The target is a DUF2203 domain-containing protein from a Gammaproteobacteria bacterium.

Target sequence: MNTRSEPLNHTVIHIGAESRYFTLAEAQALLPVLRKISRESQRLLAPVQDDLSHAIPGSREHAVLQQEYARLVQAWKQKMERLGVETRSLWNVDLHTGDGCLCWRFPEHSILYWHAADEDCSNRRPLQQVIEEHDPDWVGI

Starting minibinder: MSLQELVRRFVRSHVPERDLDEFLEFPDLALEEIEARAEAAARRGGESAAELRPELAELVFRLVRRLFRDFGGSISESELRRFRRRLLALQ

Predicted complex (target, then binder):
């Protein structure tokens, strides 16, 4: 027997799970931060990508560069996830609204897309169309 | 005191030194965007920035609250409520 359903960790009170969802205004306010982090990551990745294009596949140099590339991608994903957004692949960011996600792909200048919870960014729809059709509750502050 | 100054002071007083660079840059960028969008909305709707101030304060509060949650900061509900009151009270 150990820490079952009643023994909860209540030593630190965090803002609840519902605060993990974004309104559009919150996502728009966060976007410059997401963009800045992504630009810095791109700046770090660019020379590694260039070196990879010149390294012989299968060589030790190529393997070391692949490992560095993967590390930099993971660092970007960790920074995104630390901000409460989800990433499935490089440059693709989902900001949860509860019924789906606002979709942003670096280097897009604005958040212009959304997809339903059972879909992904490949099925993203123009945000304005979603707003007009559904009048969602996450459009306000 | 400005909204940005209030937020910076709050962050400095509650964020571990190792995280301060990221925490301080975050509010500056987000607040610039919030203010730019509020000015654009005021021009479209004929509203002044003062009429939008309570909505802006609430937005800023939620973003700072999210920042503390996501970066693992510990902060009491009473301190968060006090911070929210200060944001709403700014002139």
């Amino acid at each position: 027997m150990n820490t079952r359903s009643e023994p909860l960790n209540h030593t630190v009170i965090h803002i609840g799970a519902e605060s993990r969802y974004f309104t559009l205004a919150e996502a728009q306010a966060l976007l410059p931060v997401l963009r800045k982090i992504s630009r810095e990551s791109q700046r770090l990745l660019a020379p590694v990508q260039d070196d990879l294009s010149h390294a012989i596949p299968g060589s030790r140099e190529h393997a070391v560069l692949q490992q560095e590339y993967a590390r930099l991608v993971q660092a970007w994903k960790q920074k995104m996830e630390r901000l409460g957004v989800e990433t499935r692949s490089l440059w693709n960011v989902d900001l949860h609204t509860g019924d789906g996600c606002l979709c942003w792909r670096f280097p897009e200048h604005s958040i212009l897309y959304w997809h339903a919870a059972d879909e992904d960014c490949s099925n993203r729809r123009p945000l304005q169309q979603v707003i007009e059709e559904h009048d969602p509750d996450w459009v306000g502050i | 005191m400005s909204l940005q100054e209030l937020v910076r002071r709050f962050v400095r007083s509650h964020v571990p030194e190792r995280d301060l660079d990221e925490f301080l840059e975050f509010p500056d960028l987000a607040l610039e965007e919030i203010e730019a969008r509020a000015e654009a909305a005021a021009r479209r709707g004929g509203e002044s920035a003062a009429e939008l101030r309570p909505e802006l304060a609430e937005l800023v509060f939620r973003l700072v609250r999210r920042l503390f949650r996501d970066f693992g900061g510990s902060i009491s509900e009473s301190e968060l409520r006090r911070f929210r009151r200060r944001l709403l009270a700014l002139q």

Every structure here, and every gain, loss or tie, is computed rather than measured.

## Mutant 1

With methionine in place of Leu63, the binder should come out ahead of the starting design. On the binder's third helix, leucine only grazes target Glu26 and Ala29. Methionine rests against both and reaches Leu30, so its longer, flexible side chain probably fills the space better. It is carried forward.

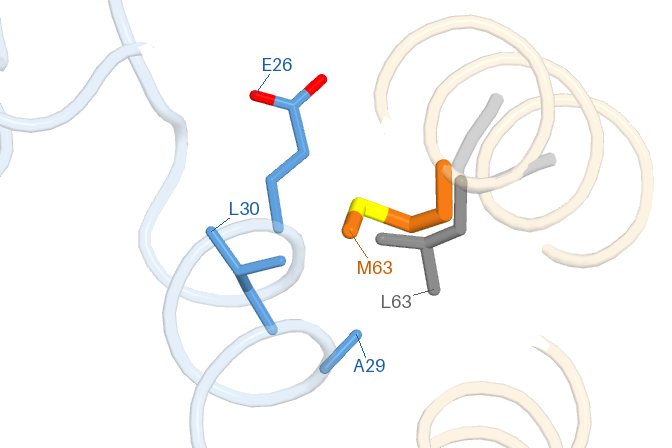
Methionine (new side chain, orange) in place of Leu63 (old, gray), with target Glu26, Ala29 and Leu30 (blue). Only one of the repeated predictions is pictured each time, with dashes for its possible hydrogen bonds; the discussion ignores those that don't recur across predictions.

## Mutant 2

With asparagine in place of Glu33, methionine in place of Arg37, isoleucine in place of Gly73 and arginine in place of Ser74, predicted affinity falls sharply from the best design so far. On the second helix, Asn33 trades contact with target Ala29 for a hydrogen bond to the Gln28 backbone, while Met37 loses arginine's hydrogen bond to Gln28. Neither new loop residue engages the target. The binder shifts, parting its Phe26 from target Ile37, but no single substitution can be blamed.

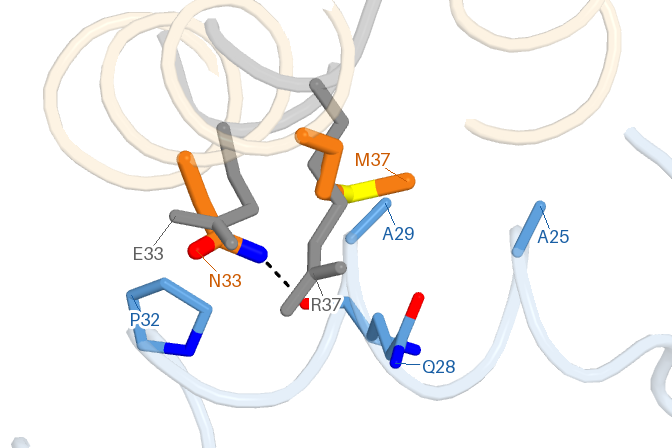
Asparagine and methionine in place of Glu33 and Arg37, with target Ala25, Gln28, Ala29 and Pro32.

## Mutant 3

With only methionine in place of Arg37, modelled binding trails that of the best design so far. Methionine still lies against target Gln28 and adds Ala29, but cannot keep the hydrogen bond to Gln28. In this setting, the added nonpolar contact apparently does not repay that loss.

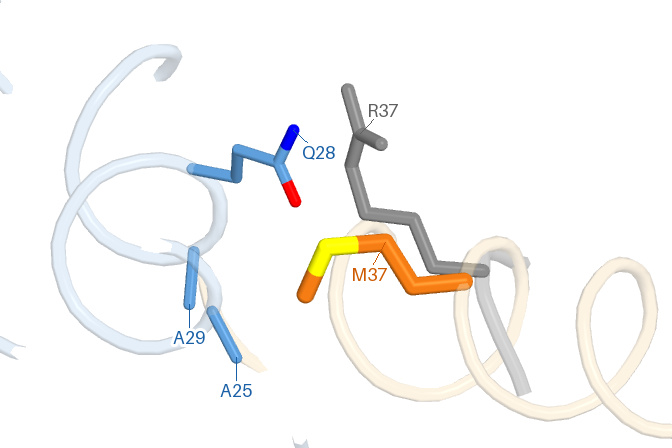
Methionine in place of Arg37, with target Ala25, Gln28 and Ala29.

## Mutant 4

Predicted binding with tyrosine in place of Leu59, methionine in place of Arg65, phenylalanine in place of Leu67 and tryptophan in place of Phe71: greatly reduced. Among these third-helix residues, Leu59 had met target Ala25, Glu26 and Ile141, Arg65 had met Ile15, and Leu67 had met Val33. The mutant has no reliable placement, so crowding by the larger rings is only a guess.

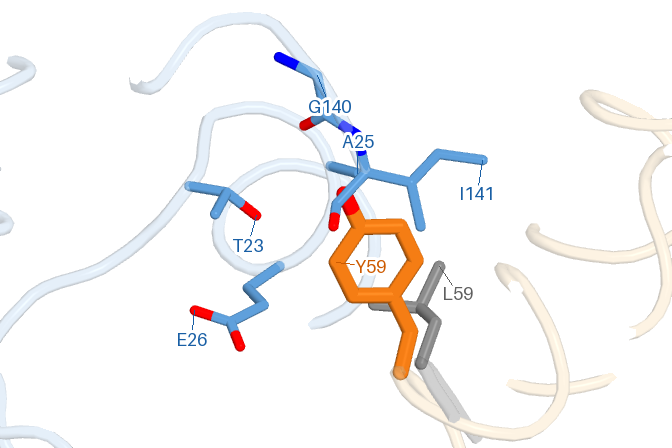
Tyrosine in place of Leu59, overlaid on the earlier pose, with target Ala25, Glu26 and Ile141.

## Mutant 5

Valine in place of Phe26 brings a large loss of predicted affinity. From the second helix, the phenylalanine ring covers target Val33 and Ile37. The mutant docks differently, with valine beside target Lys79, Arg82 and Leu83. Valine is probably too short to hold the original hydrophobic patch.

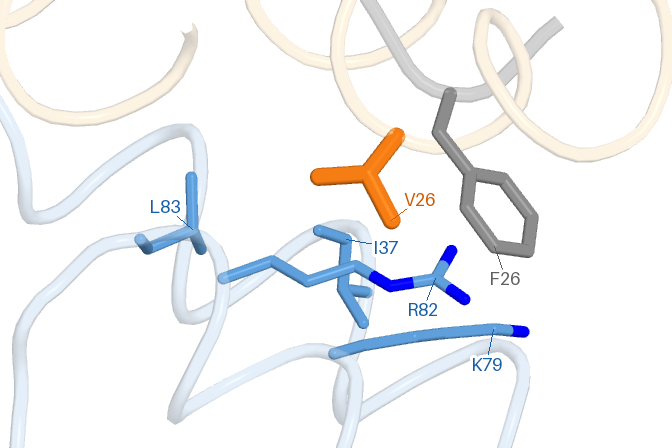
Valine in place of Phe26, with the old binder overlaid on the new pose, beside target Ile37, Lys79, Arg82 and Leu83.

## Mutant 6

Relative to the best design so far, alanine in place of Glu33, methionine in place of Arg37, glycine in place of Asp70 and valine in place of Ile75 make a better predicted binder. Ala33 keeps target Ala29 and Pro32, and Met37 spans Ala25, Gln28 and Ala29. Gly70 replaces a salt bridge to target Arg82 with a backbone hydrogen bond, while Val75 stays clear of the target.

The binder shifts, and its Phe71 settles against target Ile37, Lys79 and Leu83, plausibly burying more nonpolar surface. Since Met37 alone was a loss, the gain seems to depend on its companions. All four are carried forward.

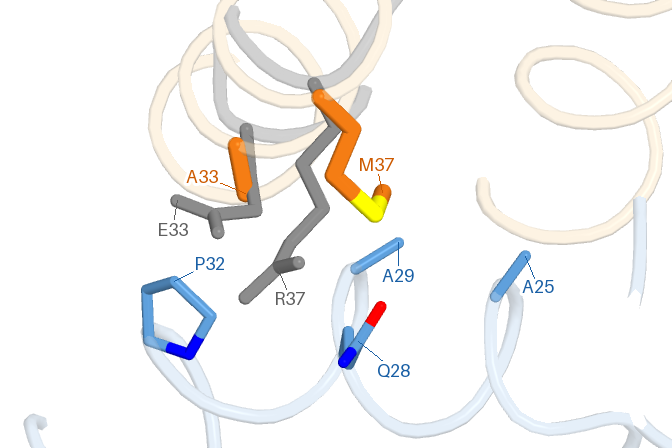
Alanine and methionine in place of Glu33 and Arg37, with target Ala25, Gln28, Ala29 and Pro32.

## Mutant 7

With glycine in place of Phe71, the binder should fall far behind the best design so far. The ring that lay against target Ile37, Lys79 and Leu83 is gone, and no dependable complex emerges. That suggests Phe71 has become an anchor, though glycine may also loosen the helix.

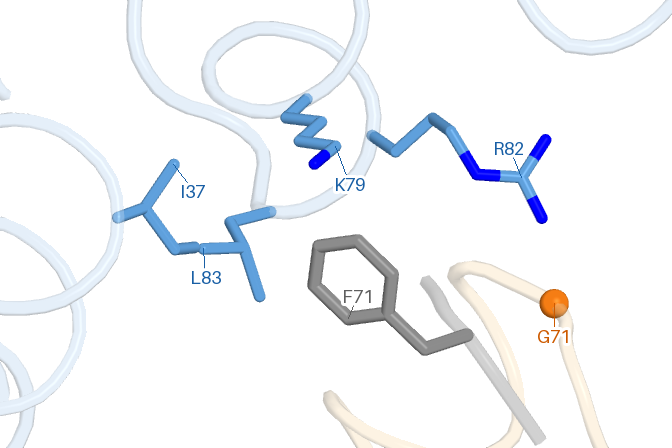
Glycine in place of Phe71, overlaid on the earlier pose, with target Ile37, Lys79, Arg82 and Leu83.

## Mutant 8

Predicted affinity goes down with isoleucine in place of Phe10, lysine in place of Arg18, arginine in place of Gly46 and glutamate in place of Ser78. These positions, in the outer two helices and in loops, make no lasting target contact before or after. Binder Glu22 even gains a salt bridge to target Lys79, so the contacts do not explain the loss.

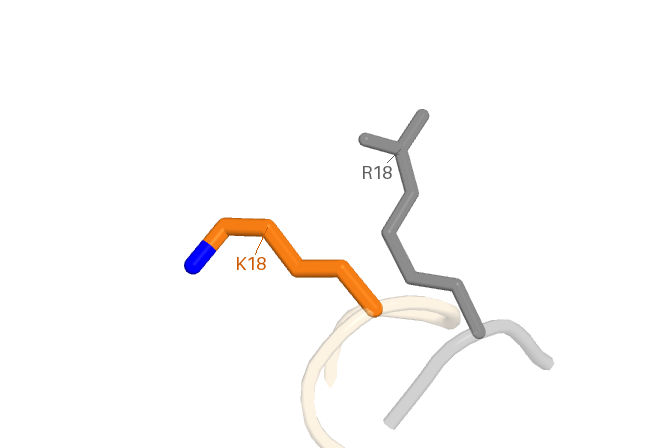
Lysine in place of Arg18, with no target residue near enough to draw.

## Mutant 9

With isoleucine in place of Phe26, proline in place of Leu29, alanine in place of Leu59 and lysine in place of Arg65, modelled binding lags far behind the best design so far. No trustworthy pose remains. The original residues had met target Val33 and Ile37, Pro32 and Lys36, Ala25 and Glu26, and Glu18, respectively. Smaller side chains and a helix-breaking proline could each contribute.

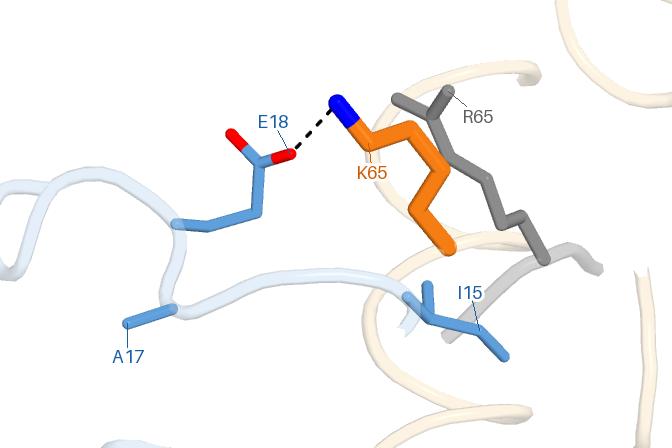
Lysine in place of Arg65, with target Ile15, Ala17 and Glu18.

## Mutant 10

Predicted binding with arginine in place of Glu39: essentially unchanged. Neither side chain engages the target from this second-helix position, which probably explains why reversing the charge matters so little. Glu39 stays.

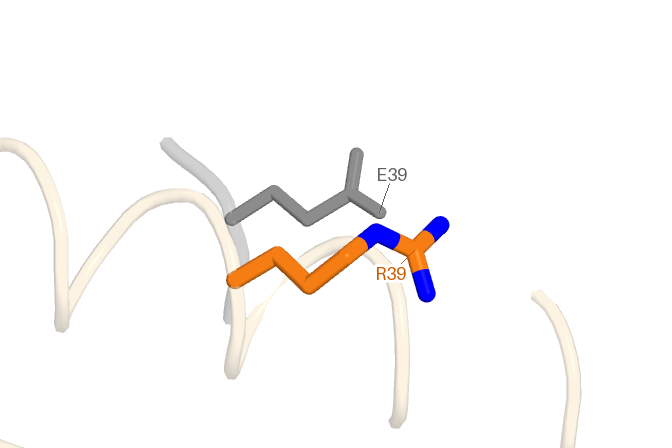
Arginine in place of Glu39, with no target residue near enough to draw.

## Mutant 11

Phenylalanine in place of Leu59 gives a steep loss of predicted affinity. The ring keeps target Ala25 and Glu26 and adds Ala29 and Ile141. However, binder Ala33, Ile34 and Met37 let go of target Pro32, Ala29 and Gln28, respectively. The extra bulk seems to wedge the second helix away.

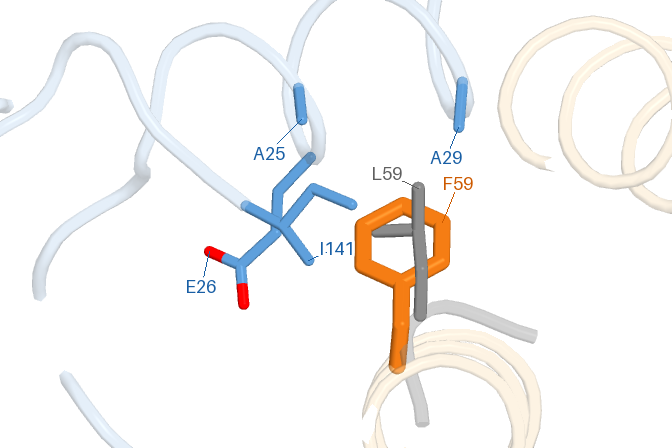
Phenylalanine in place of Leu59, with target Ala25, Glu26, Ala29 and Ile141.

## Mutant 12

Relative to the best design so far, glutamine in place of Ala33 makes a roughly equivalent predicted binder. Both residues lie against target Ala29 and Pro32, suggesting that the site has room for a longer polar side chain but gains nothing from it. Ala33 stays.

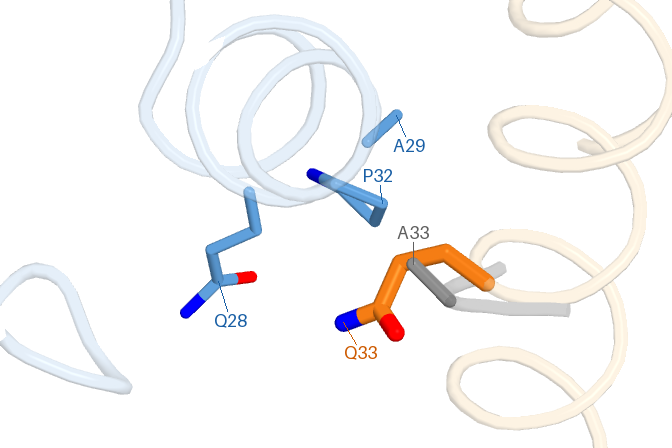
Glutamine in place of Ala33, with target Gln28, Ala29 and Pro32.

## Mutant 13

With glutamine in place of Leu29, the binder should finish well behind the best design so far. Leucine, on the second helix, sits against target Pro32 and Lys36. Glutamine merely brushes target Val33 and Ile37, and binder Ala33 loses Pro32. A polar amide probably suits the proline ring and lysine's hydrocarbon stem poorly.

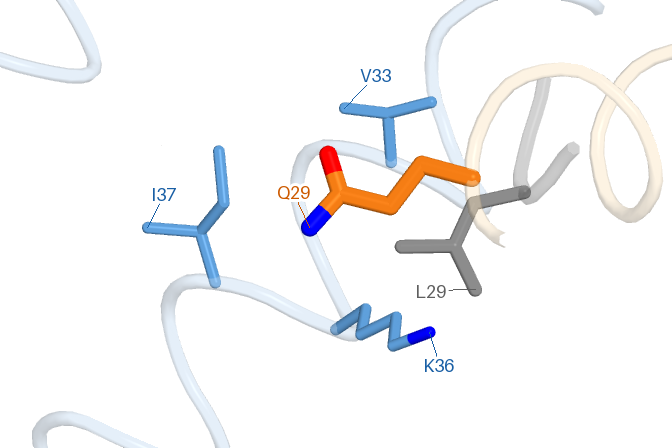
Glutamine in place of Leu29, with the old binder overlaid on the new pose, beside target Val33, Lys36 and Ile37.

## Mutant 14

Predicted affinity drops sharply with asparagine in place of Ala30. Alanine, also on the second helix, only skims target Ala29 and Val33. Asparagine hydrogen-bonds to the Ala29 backbone and meets Pro32, but binder Phe26 loses target Val33 and Ile37, and binder Leu29 loses Lys36. Accommodating the polar group appears to cost the neighbors their hydrophobic contacts.

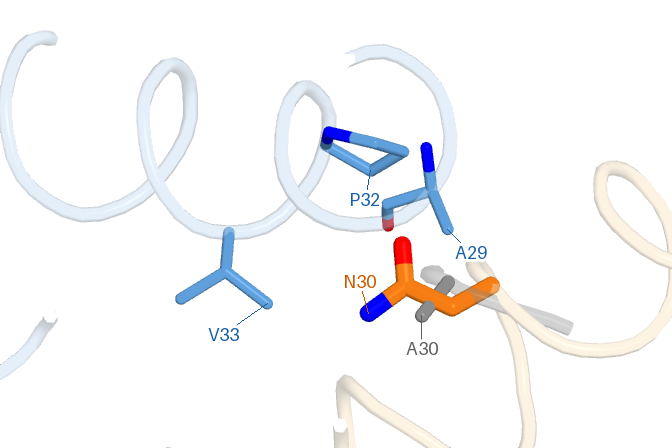
Asparagine in place of Ala30, with target Ala29, Pro32 and Val33.

## Mutant 15

With aspartate in place of Met37, modelled binding falls far short of the best design so far. Methionine covers target Ala25, Gln28 and Ala29, whereas aspartate hardly reaches Gln28. Binder Met63 also loses target Glu26, Ala29 and Leu30. A short, charged side chain seems a poor match for this largely nonpolar surface.

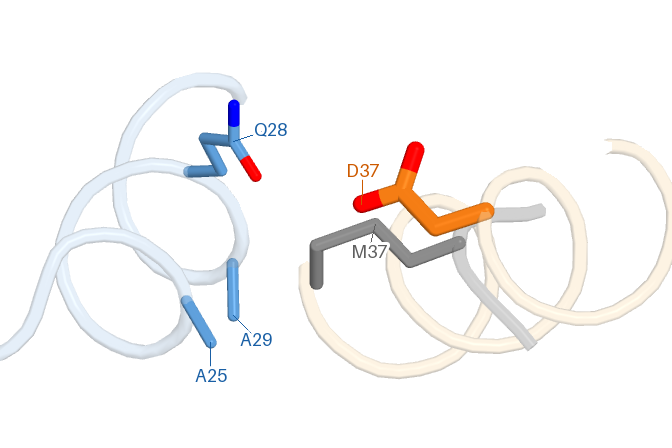
Aspartate in place of Met37, with target Ala25, Gln28 and Ala29.

## Mutant 16

Predicted binding with arginine in place of Glu25, tyrosine in place of Ala33, and phenylalanine in place of both Met37 and Leu59: much reduced. Arg25 turns a salt bridge with target Lys36 into a meeting of like charges. Tyr33 gives up target Pro32, and Phe37 leaves Gln28 and Ala29, joining Phe59 at Ile141. Phe59 was already costly alone, so the others' shares are unknown.

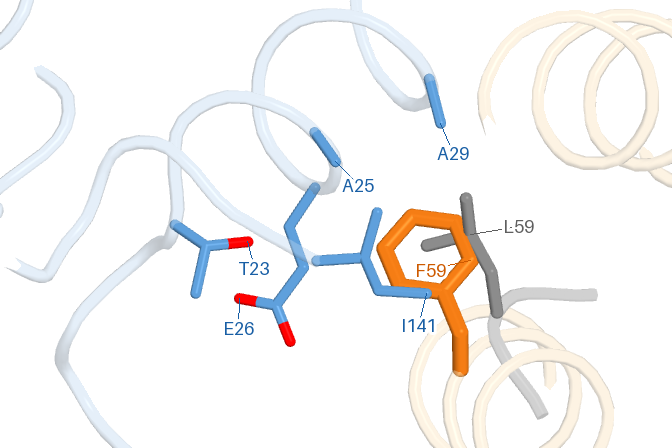
Phenylalanine in place of Leu59, with target Thr23, Ala25, Glu26, Ala29 and Ile141.

## Mutant 17

Glutamine in place of Glu77 leaves predicted affinity about level. In this pose, neither residue holds the target from the fourth helix, so the charge appears dispensable. Binder Arg62 gains a hydrogen bond to the backbone of target Ile141 without evident benefit. Glu77 stays.

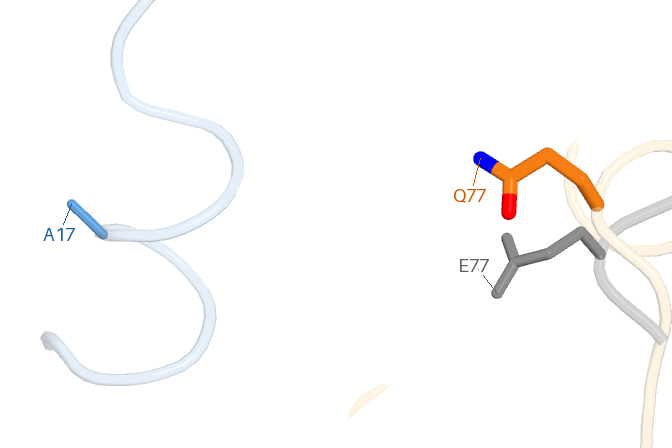
Glutamine in place of Glu77, with target Ala17.

## Mutant 18

Relative to the best design so far, tyrosine in place of Arg66 makes a much poorer predicted binder. From the third helix, arginine lies along target Phe22, Leu30 and Leu83 and hydrogen-bonds to the Leu83 backbone. Tyrosine meets target Arg20 instead. A rigid ring apparently cannot reproduce arginine's flexible stem and hydrogen-bonding tip.

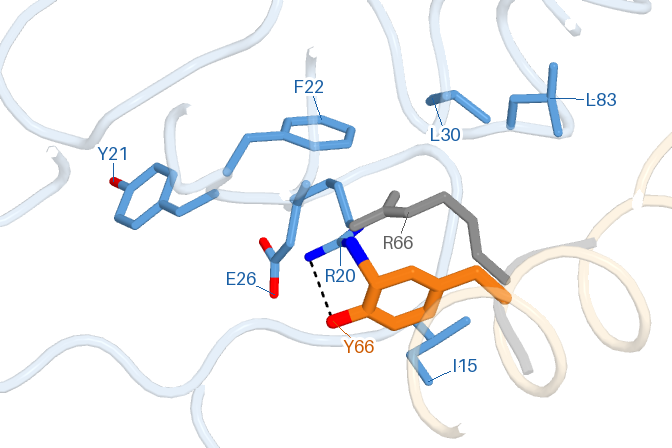
Tyrosine in place of Arg66, with target Arg20, Phe22, Leu30 and Leu83.

## Mutant 19

With valine in place of Ala30, the binder should come out ahead of the best design so far. Valine turns a glancing touch on target Ala29 into firm contact. Binder Phe71 trades target Ile37 for Arg82, and binder Arg66 loses Leu30. Unlike asparagine, valine adds only nonpolar bulk, which probably fills the gap while sparing the contacts of binder Phe26 and Leu29. It is carried forward.

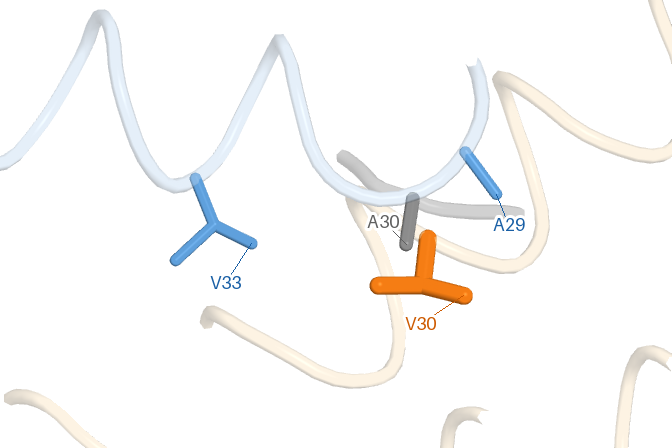
Valine in place of Ala30, with target Ala29 and Val33.

## The final design

Mutant 19 is the best overall, predicted to bind far better than the start, with a confidently modelled interface. It carries Val30, Ala33, Met37, Met63, Gly70 and Val75.

Final sequence: MSLQELVRRFVRSHVPERDLDEFLEFPDLVLEAIEAMAEAAARRGGESAAELRPELAELVFRMVRRLFRGFGGSVSESELRRFRRRLLALQ

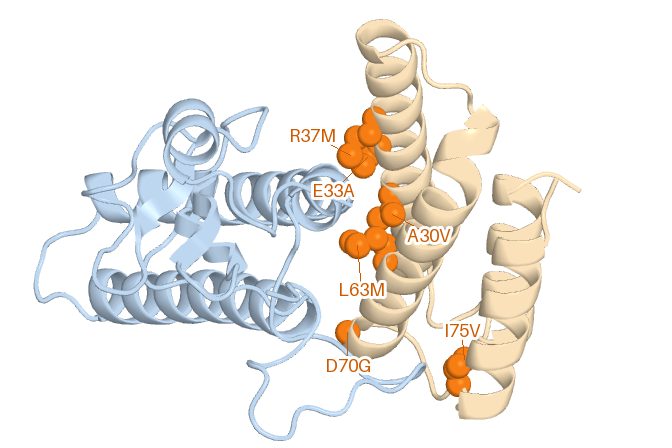
The final complex, with the target pale blue, the binder pale orange and the changed side chains as orange spheres.

## What this target wants

The predictions favor closely fitted nonpolar side chains on the binder's second and third helices, laid along the target helix from Ala25 to Ile37. Binder Phe26 supplies a large ring for target Val33 and Ile37, and binder Leu29 covers Pro32, Val33 and Lys36. Around target Ala29, they favor a small hydrophobe at binder position 30, Ile34 beside it, and flexible methionine at 63. Methionine at 37 is favored only alongside its companion substitutions, and position 33 accepts alanine or glutamine. Leucine suits position 59, facing target Ala25, Glu26 and Ile141.

At the neighboring patch, the models favor binder Phe71 against target Lys79, Arg82 and Leu83, and binder Arg66 reaching Phe22 and the Leu83 backbone. Salt bridges join binder Glu25 to target Lys36 and binder Arg62 to target Glu26, though neither is tested alone. Binder positions 39 and 77 tolerate the charge changes tried.

The predictions disfavor shrinking binder Phe26 or Phe71, polar residues at 29 or 30, aspartate at 37, and aromatic rings at 59 or 66. A new contact tends to help only when the neighboring hydrophobic contacts largely survive.